The binder covered a surface of an OmpA-like domain-containing protein from Enterobacteriaceae where a loop lay beside a helix. The loop presented small residues and exposed backbone, followed by histidine, asparagine and arginine, while the helix presented aromatic rings and another arginine. All structures were computed, and every statement about binding rested on a prediction of interface quality rather than a measurement.

Target sequence: MVKYYFICFSFISGISFAKPMEGMTTFNCENRSVTHSNSLIKNKKNDALNYDGTTRTVISQEAIARAKKTRLFLDHLDKLCSPRLAGEQSNYMEILQNQLKVSPQLIGSVYFSPASAHANRNRQDLSNIRNAIAQYSAEDYILLIVGSTDATGEDSFNDWLSLRRAQYLAHQVVAKNFDTFLIPLGKKGATDERLESNPRFRRADLYLLKKGI

Starting minibinder, 72 residues: MSYVEKIQEALDELMKKAGVDPDDREEMASDVKDVYEGEITKEQAYNHFYQFLKDQVSEEVYKKAKEIFESV

Structure prediction before any mutation:
């Protein structure tokens, strides 16, 4: 008896289901909250919750790994969200490696026009990032995507735009089954800028992080 | 032609006639898709449009763009 037959029926019916974007977790730098951004994440989370207090703890292997990484990011969120405030020249590699003590790899970056959240002119860069990610196992690695804006414009719009930039990169390159974490910096990513338009900070960066021991 | 593509074409035709930059027209087309797929809300899309249209088009053209978008 047969919880799975509904899923099969829905899959067969030809109804357009949610896009396959799995394992996305977003941090809110302002209030330190955590959000899951698609129905596939909710389905995995619901499966784990639905088996609370049962003998079925095995489905939580991925959930356990996600929870550990989420906690690590939360414990260091002030530095991750305000790299300039941490007193270092902002290089996310150095923050990840030296403060969080993880093994990061910057896979690639994409850049955006002002107010843009879609980097359609970066097709070759996106292809290179996809090819690089394909060399790694989702069992051993997670993705961290960091979105930013320059220092111009309103804070709330820049927070939203940096999230959209991170989501765009995730949508373009995230392979199935990678747990993916998003940190939208807004204009806090503009480390050294006053109130200037600067294409250097209109970007999203993708890091590959090895899961801990 | 899909429903989303029909809306994207109608919006592009309006914006092109108004002289909106091609990159901004591509951004709007992507926003149509994102609203249709539930990735963003219509209110978020309207605020986004405002950020790059406010200095390129008249209020009348902006209002027409919102009317086309309401059908998403």
């Amino acid at each position: 008896m047969v919880k799975y037959y509904f899923i099969c029926f829905s899959f067969i019916s030809g109804i357009s289901f949610a896009k396959p974007m799995e394992g996305m977790t977003t941090f809110n730098c302002e209030n330190r909250s955590v959000t899951h951004s698609n129905s596939l994440i909710k389905n995995k989370k619901n499966d784990a919750l639905n088996y609370d207090g049962t003998t079925r703890t095995v489905i939580s292997q991925e959930a356990i790994a996600r929870a550990k990484k989420t906690r690590l990011f939360l414990d260091h969120l002030d530095k991750l969200c305000s790299p300039r405030l941490a007193g270092e020249q902002s290089n996310y590699m150095e923050i990840l490696q030296n403060q969080l003590k993880v093994s990061p790899q910057l896979i690639g970056s994409v850049y955006f026009s002002p107010a843009s959240a879609h980097a359609n002119r970066n097709r070759q860069d996106l292809s290179n990032i996809r090819n690089a990610i394909a060399q790694y196992s989702a069992e051993d690695y997670i993705l961290l995507i960091v979105g930013s804006t320059d220092a111009t414009g309103e804070d709330s719009f820049n927070d939203w735009l940096s999230l959209r930039r991170a989501q765009y990169l995730a949508h373009q390159v995230v392979a199935k089954n990678f747990d993916t974490f998003l940190i939208p910096l807004g204009k806090k990513g503009a480390t050294d800028e006053r109130l200037e338009s600067n294409p250097r900070f209109r970007r999203a960066d993708l890091y590959l992080l090895k899961k801990g021991i | 032609m899909s429903y989303v593509e029909k809306i994207q074409e109608a919006l592009d035709e309006l914006m092109k006639k108004a002289g909106v930059d091609p990159d901004d027209r591509e951004e709007m087309a992507s926003d149509v898709k994102d609203v249709y797929e539930g990735e963003i809300t219509k209110e978020q899309a309207y605020n986004h449009f405002y950020q790059f249209l406010k200095d390129q088009v008249s209020e009348e053209v902006y209002k027409k763009a919102k009317e086309i978008f309401e059908s998403v």

In the starting model, Asp23, Glu27 and Ser30 of the binder's helix 2 faced the target loop, and Asp34 paired with target Arg164. Binder Ile40, Gln44, His48 and Gln51 covered the aromatic patch formed by target Phe157 and Trp160. Each variant was made from, and compared with, the best design so far, termed the template.

## Variant 1: A29L and F52L

With A29L and F52L, predicted binding improved greatly. In helix 3, Phe52 had made no stable contact, whereas Leu52 packed against target Ala115, perhaps because a branched aliphatic side chain fitted the loop better than a rigid ring. Position 29 in helix 2 engaged the target in neither form. The pose shifted: binder Asp31 gained a salt bridge to target Arg164, while target His118 lost its hydrogen bond with Glu27 and its packing with Ser30. Neither edit could be credited alone, and both entered the template.

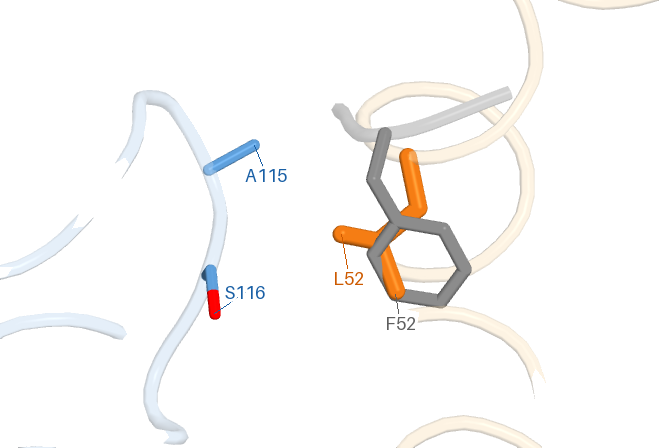
F52L near target Ala115 and Ser116, with the old binder laid onto the new pose (old side chain gray, new orange, target residues blue). Here and below, any dashes link polar atoms that lie close in one sampled model; the text counts only contacts that most of the models share.

## Variant 2: D23A and K33G

In this binder, D23A with K33G did not appreciably alter predicted binding. Both lay in helix 2. Asp23 had only grazed target Asn120, and Ala23 grazed Asn120 and Arg121; glycine removed a marginal contact between Lys33 and target Ile12. The pose moved, but neither side chain appeared to have contributed much. The template was retained.

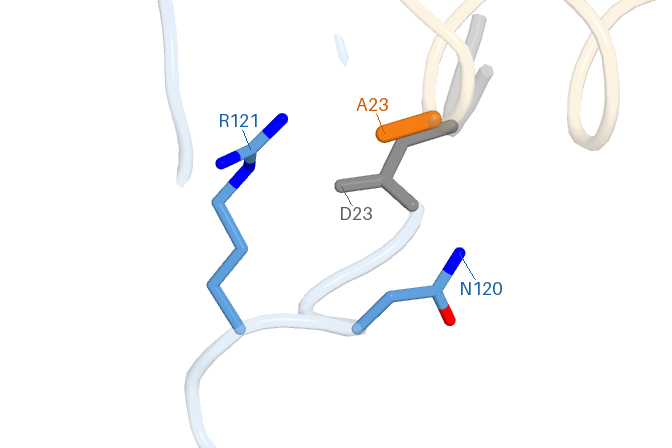
D23A beside target Asn120 and Arg121.

## Variant 3: Y62L

For predicted binding to the target, Y62L was beneficial. Neither tyrosine nor leucine at this helix 4 position touched the target consistently, so direct contacts did not explain the gain. The pose shifted, possibly through altered packing within the binder. This variant became the template.

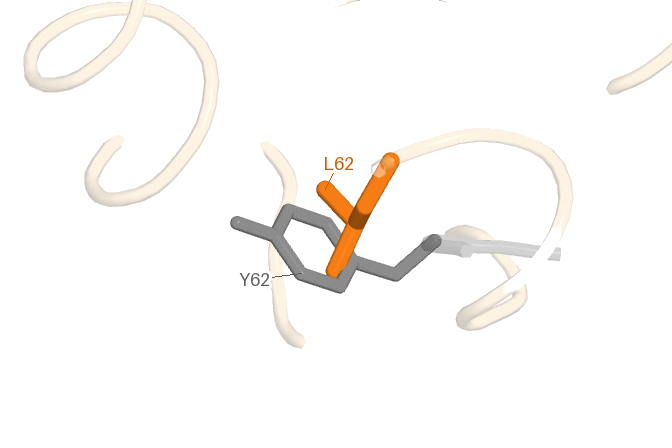
Y62L, with no target residue close enough to be drawn.

## Variant 4: E37S and H48F

Swapping in E37S and H48F gave a much weaker predicted binder, which could not be placed reliably and was discarded. Glu37 in helix 2 had merely brushed target Lys44. His48 in helix 3, however, had hydrogen-bonded to the backbone of target Ala115 while resting against Phe157 and Trp160. Phenylalanine kept a ring but lacked the nitrogens needed for that bond, a plausible cause that the paired edits did not isolate.

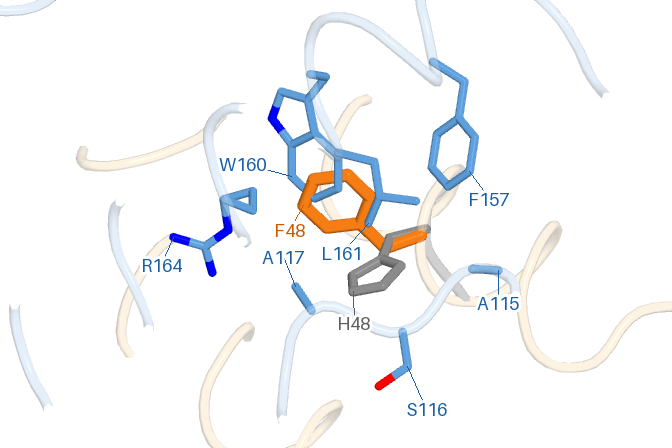
H48F laid onto the earlier pose, among target residues including Ala115, Phe157 and Trp160.

## Variant 5: D23F and E39Q

The computed effect of D23F with E39Q was neutral for binding. In the current template, Asp23 formed a salt bridge with target Arg121; Phe23 instead lay against Asn120 and Arg121, suggesting that this site did not require a charge. In the binder's loop, Gln39 lost the faint contact of Glu39 with target Ser39. Neither edit was kept.

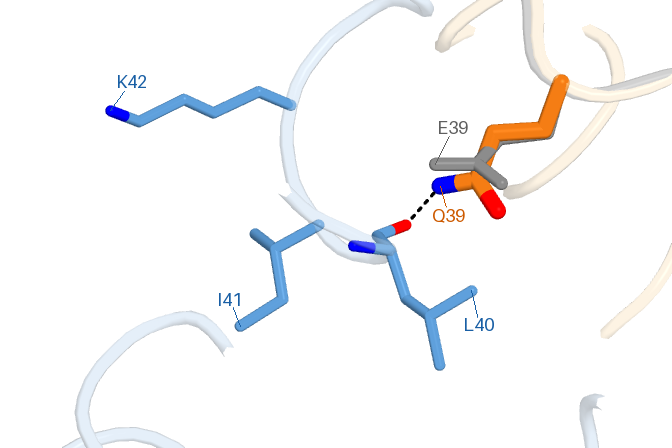
E39Q near target Leu40, Ile41 and Lys42, with the old binder laid onto the new pose.

## Variant 6: E27K

With E27K, predicted binding suffered severely. From helix 2, Glu27 had nestled against target Ser116, Ala117 and His118, hydrogen-bonding to Ser116 and the Ala117 backbone. Lysine reversed the charge and could not accept hydrogen bonds, which probably removed an anchor on the loop. No dependable pose emerged, and the template stood.

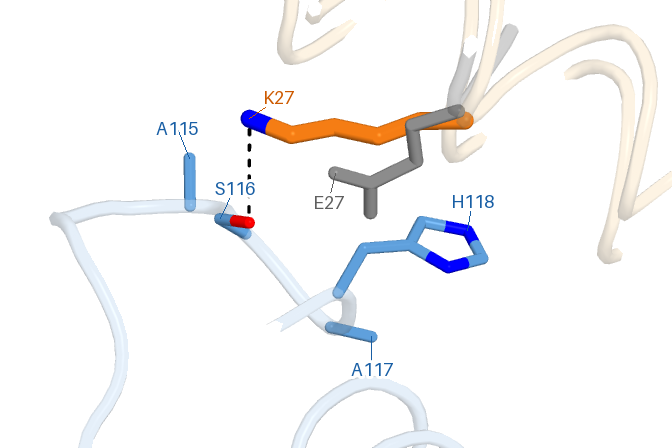
E27K beside target Ala115, Ser116, Ala117 and His118.

## Variant 7: E27M and E39D

In this binder, E27M with E39D sharply reduced modelled binding, and both were rejected. Met27 still packed against target Ser116, Ala117 and His118 but made none of glutamate's hydrogen bonds. The pose shifted, binder Asp23 lost its salt bridge to target Arg121, and Asp39 skimmed target Ala18 and Lys19 instead of Ser39. Taken with E27K, this suggested that position 27 needed hydrogen bonding as well as bulk, although E39D may have contributed.

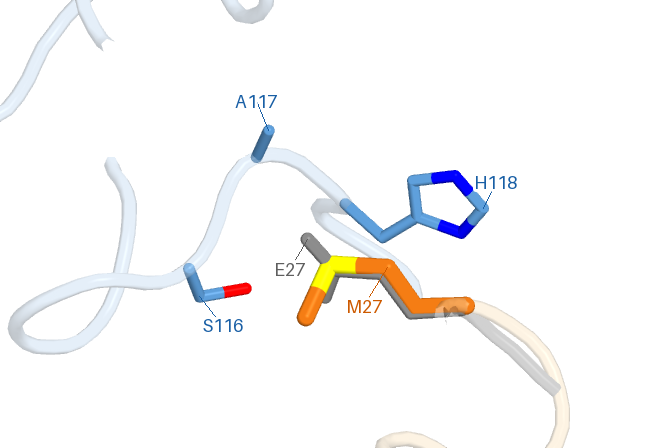
E27M at target Ser116, Ala117 and His118, with the old binder laid onto the new pose.

## Variant 8: D21E

For predicted binding, D21E was neutral and was not adopted. Asp21, in a binder loop, had formed a salt bridge with target Arg121. The longer glutamate kept the charge but held no lasting contact, implying that this pairing added little.

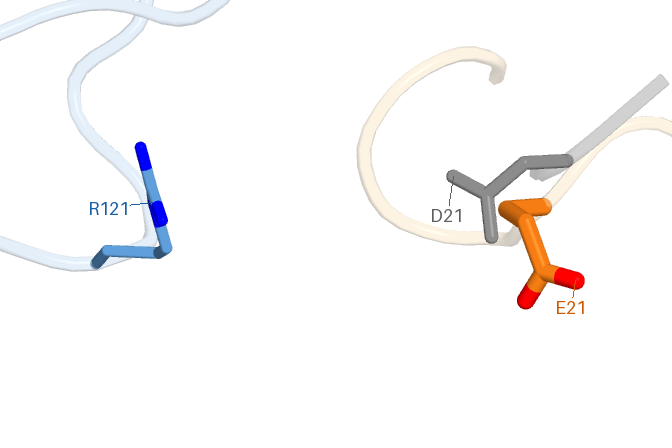
D21E near target Arg121.

## Variant 9: D21N

With D21N swapped in, the design was expected to bind much like the template, which stayed. Asparagine preserved roughly the shape of aspartate without its charge, and the salt bridge to target Arg121 again disappeared. Competition from water may have made this ion pair worth little.

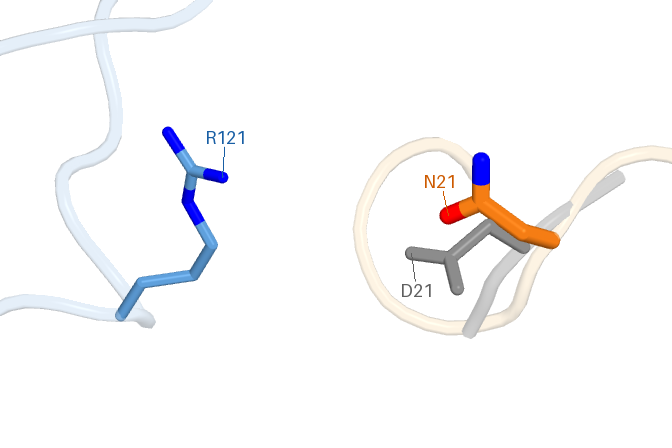
D21N near target Arg121.

## Variant 10: I40Y

The effect of I40Y on computed binding was neutral. Like isoleucine, tyrosine at this loop position leaned on target Trp160 and Arg164. The pose shifted, and binder Asp31 and Asp34 lost their salt bridges to Arg164. Either the larger ring compensated or those bridges were dispensable. The template kept Ile40.

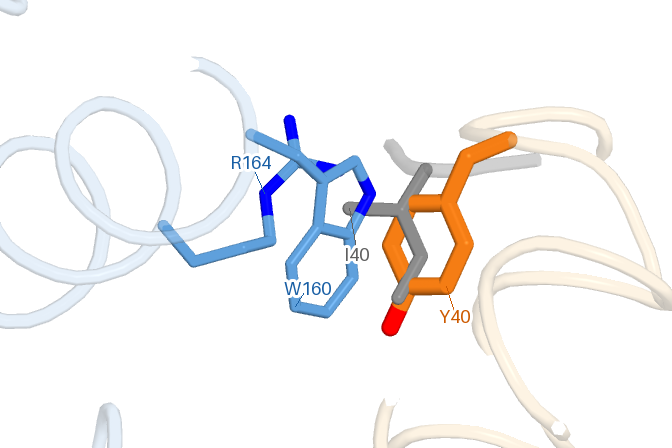
I40Y beside target Trp160 and Arg164.

## Variant 11: D12Y and M28K

With D12Y and M28K, predicted binding deteriorated greatly, leaving no credible pose, and the pair was dropped. Neither Asp12 in helix 1 nor Met28 in helix 2 had made a persistent target contact, so the interface offered no explanation. Replacing hydrophobic methionine with a charge may have disturbed the binder's own packing.

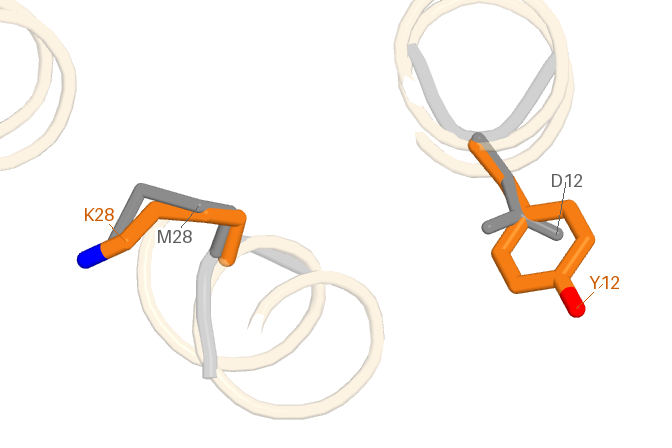
D12Y and M28K laid onto the earlier pose, with no target residue near enough to be drawn.

## Variant 12: D23Y

In this binder, D23Y left predicted binding essentially unchanged and was not retained. Tyr23 exchanged the salt bridge with target Arg121 for packing against Asn120 and Arg121. As with phenylalanine, a ring seemed an adequate substitute for the ion pair.

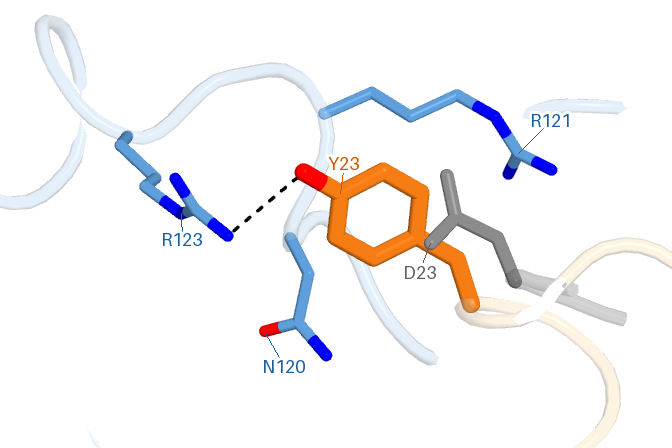
D23Y near target Asn120, Arg121 and Arg123.

## Variant 13: K33E

For modelled binding to the target, K33E was neutral. Neither residue at this helix 2 position engaged the target steadily, consistent with its tolerance of charge reversal. The pose moved and binder Asp23 lost its salt bridge to target Arg121, without evident cost. The template remained.

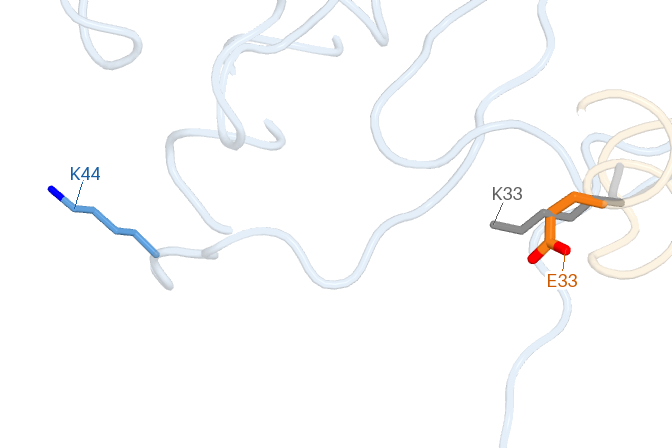
K33E near target Lys44.

## Variant 14: M28K and L29A

Introducing M28K and L29A produced a far weaker predicted binder with no trustworthy pose, and it was set aside. Neither helix 2 position had held a stable target contact. The recurrence of M28K strengthened the suspicion that Met28 supported the fold, but that edit was never tested alone, and L29A also undid part of variant 1.

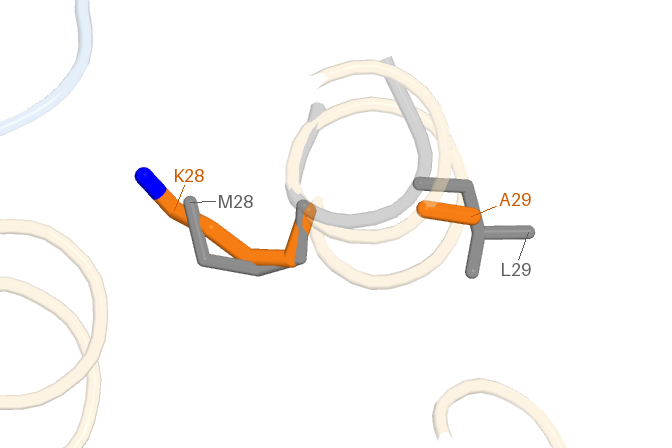
M28K and L29A laid onto the earlier pose, with no target residue near enough to be drawn.

## Variant 15: G38D

The predicted effect of G38D was strongly unfavorable for binding, and the template was unchanged. Gly38, in the loop after helix 2, had no regular target contact, yet the variant could not be positioned with confidence. The turn may have required a backbone conformation that glycine adopted more readily than aspartate.

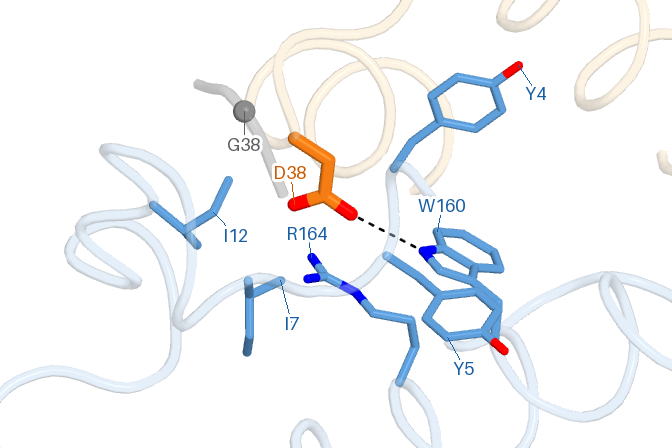
G38D with target residues including Tyr4, Tyr5, Trp160 and Arg164.

## Variant 16: E27W and L52R

With E27W and L52R, computed binding fell steeply, no reliable pose remained, and neither edit was kept. Tryptophan replaced the carboxylate that had bonded to target Ser116 and Ala117, while arginine put a long, charged side chain where Leu52 had fitted against target Ala115 and Ser116. Either change could have disrupted the hold on this loop.

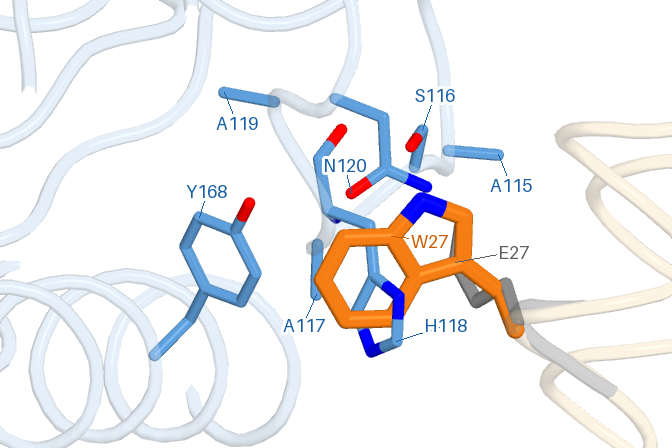
E27W laid onto the earlier pose, near target residues including Ser116, Ala117 and His118.

## Variant 17: D23E and Q51H

In this binder, D23E with Q51H made little difference to predicted binding and was not carried forward. In a shifted pose, Glu23 rested against target Asn120 instead of pairing with Arg121. His51 in helix 3 preserved glutamine's packing against target Phe157, suggesting that either planar polar group suited that ring.

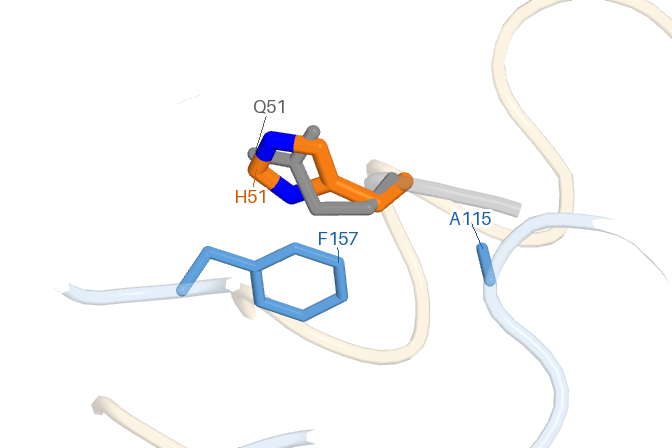
Q51H near target Ala115 and Phe157.

## Variant 18: S30Y and D34T

For predicted binding, S30Y with D34T was detrimental, and the template was retained. In helix 2, Tyr30 packed against target His118, which serine had scarcely reached, and Thr34 replaced the salt bridge to target Arg164 with a hydrogen bond. The pose shifted. Added bulk or lost charge could have been responsible, although variant 10 had lost the same bridge without penalty.

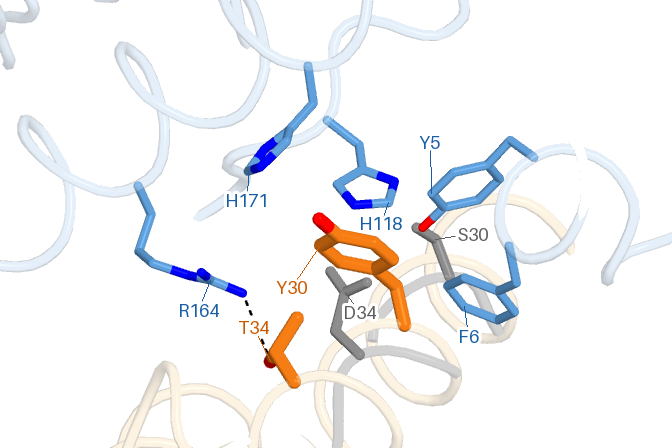
S30Y and D34T with target residues including His118 and Arg164.

## The resulting design and the target's preferences

The best design was variant 3, which carried A29L, F52L and Y62L and was predicted, with a confidently modelled interface, to bind far better than the start.

Final sequence: MSYVEKIQEALDELMKKAGVDPDDREEMLSDVKDVYEGEITKEQAYNHFYQLLKDQVSEEVLKKAKEIFESV

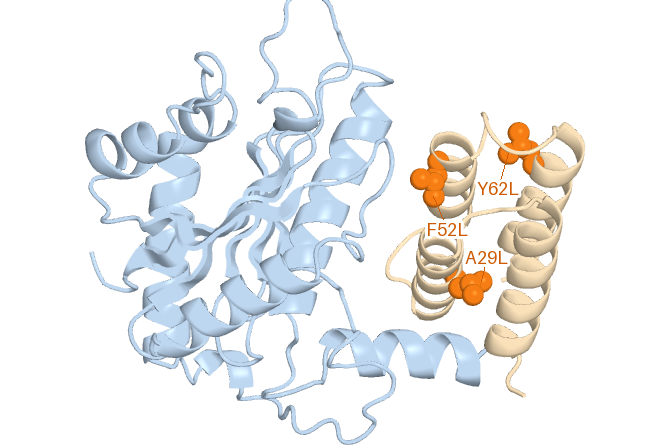
The final complex, with the target pale blue, the binder pale orange and the side chains changed by A29L, F52L and Y62L as orange spheres.

The predictions favored a binder that hydrogen-bonded to the target loop while covering the neighboring aromatic patch. The clearest requirement was glutamate at binder position 27, bonding to target Ser116 and the Ala117 backbone. Paired edits also supported histidine at 48, linking the target's Ala115 backbone to Phe157 and Trp160, and leucine at 52, against Ala115 and Ser116. Isoleucine or tyrosine at 40, glutamine or histidine at 51, and the untested Gln44 completed the cover of the aromatic patch.

Binder Asp31 and Asp34 complemented target Arg164, and the untested Glu26 hydrogen-bonded to target Asn120, whereas salt bridges from positions 21 and 23 to target Arg121 appeared individually dispensable. Outside the direct contacts, the predictions favored Leu62 and Gly38 and, less certainly, Met28 and Leu29. They disfavored lysine or hydrophobic residues at 27 and aspartate at 38 and, on the evidence of paired edits only, phenylalanine at 48, positive charge at 28 or 52, and tyrosine at 30 combined with threonine at 34.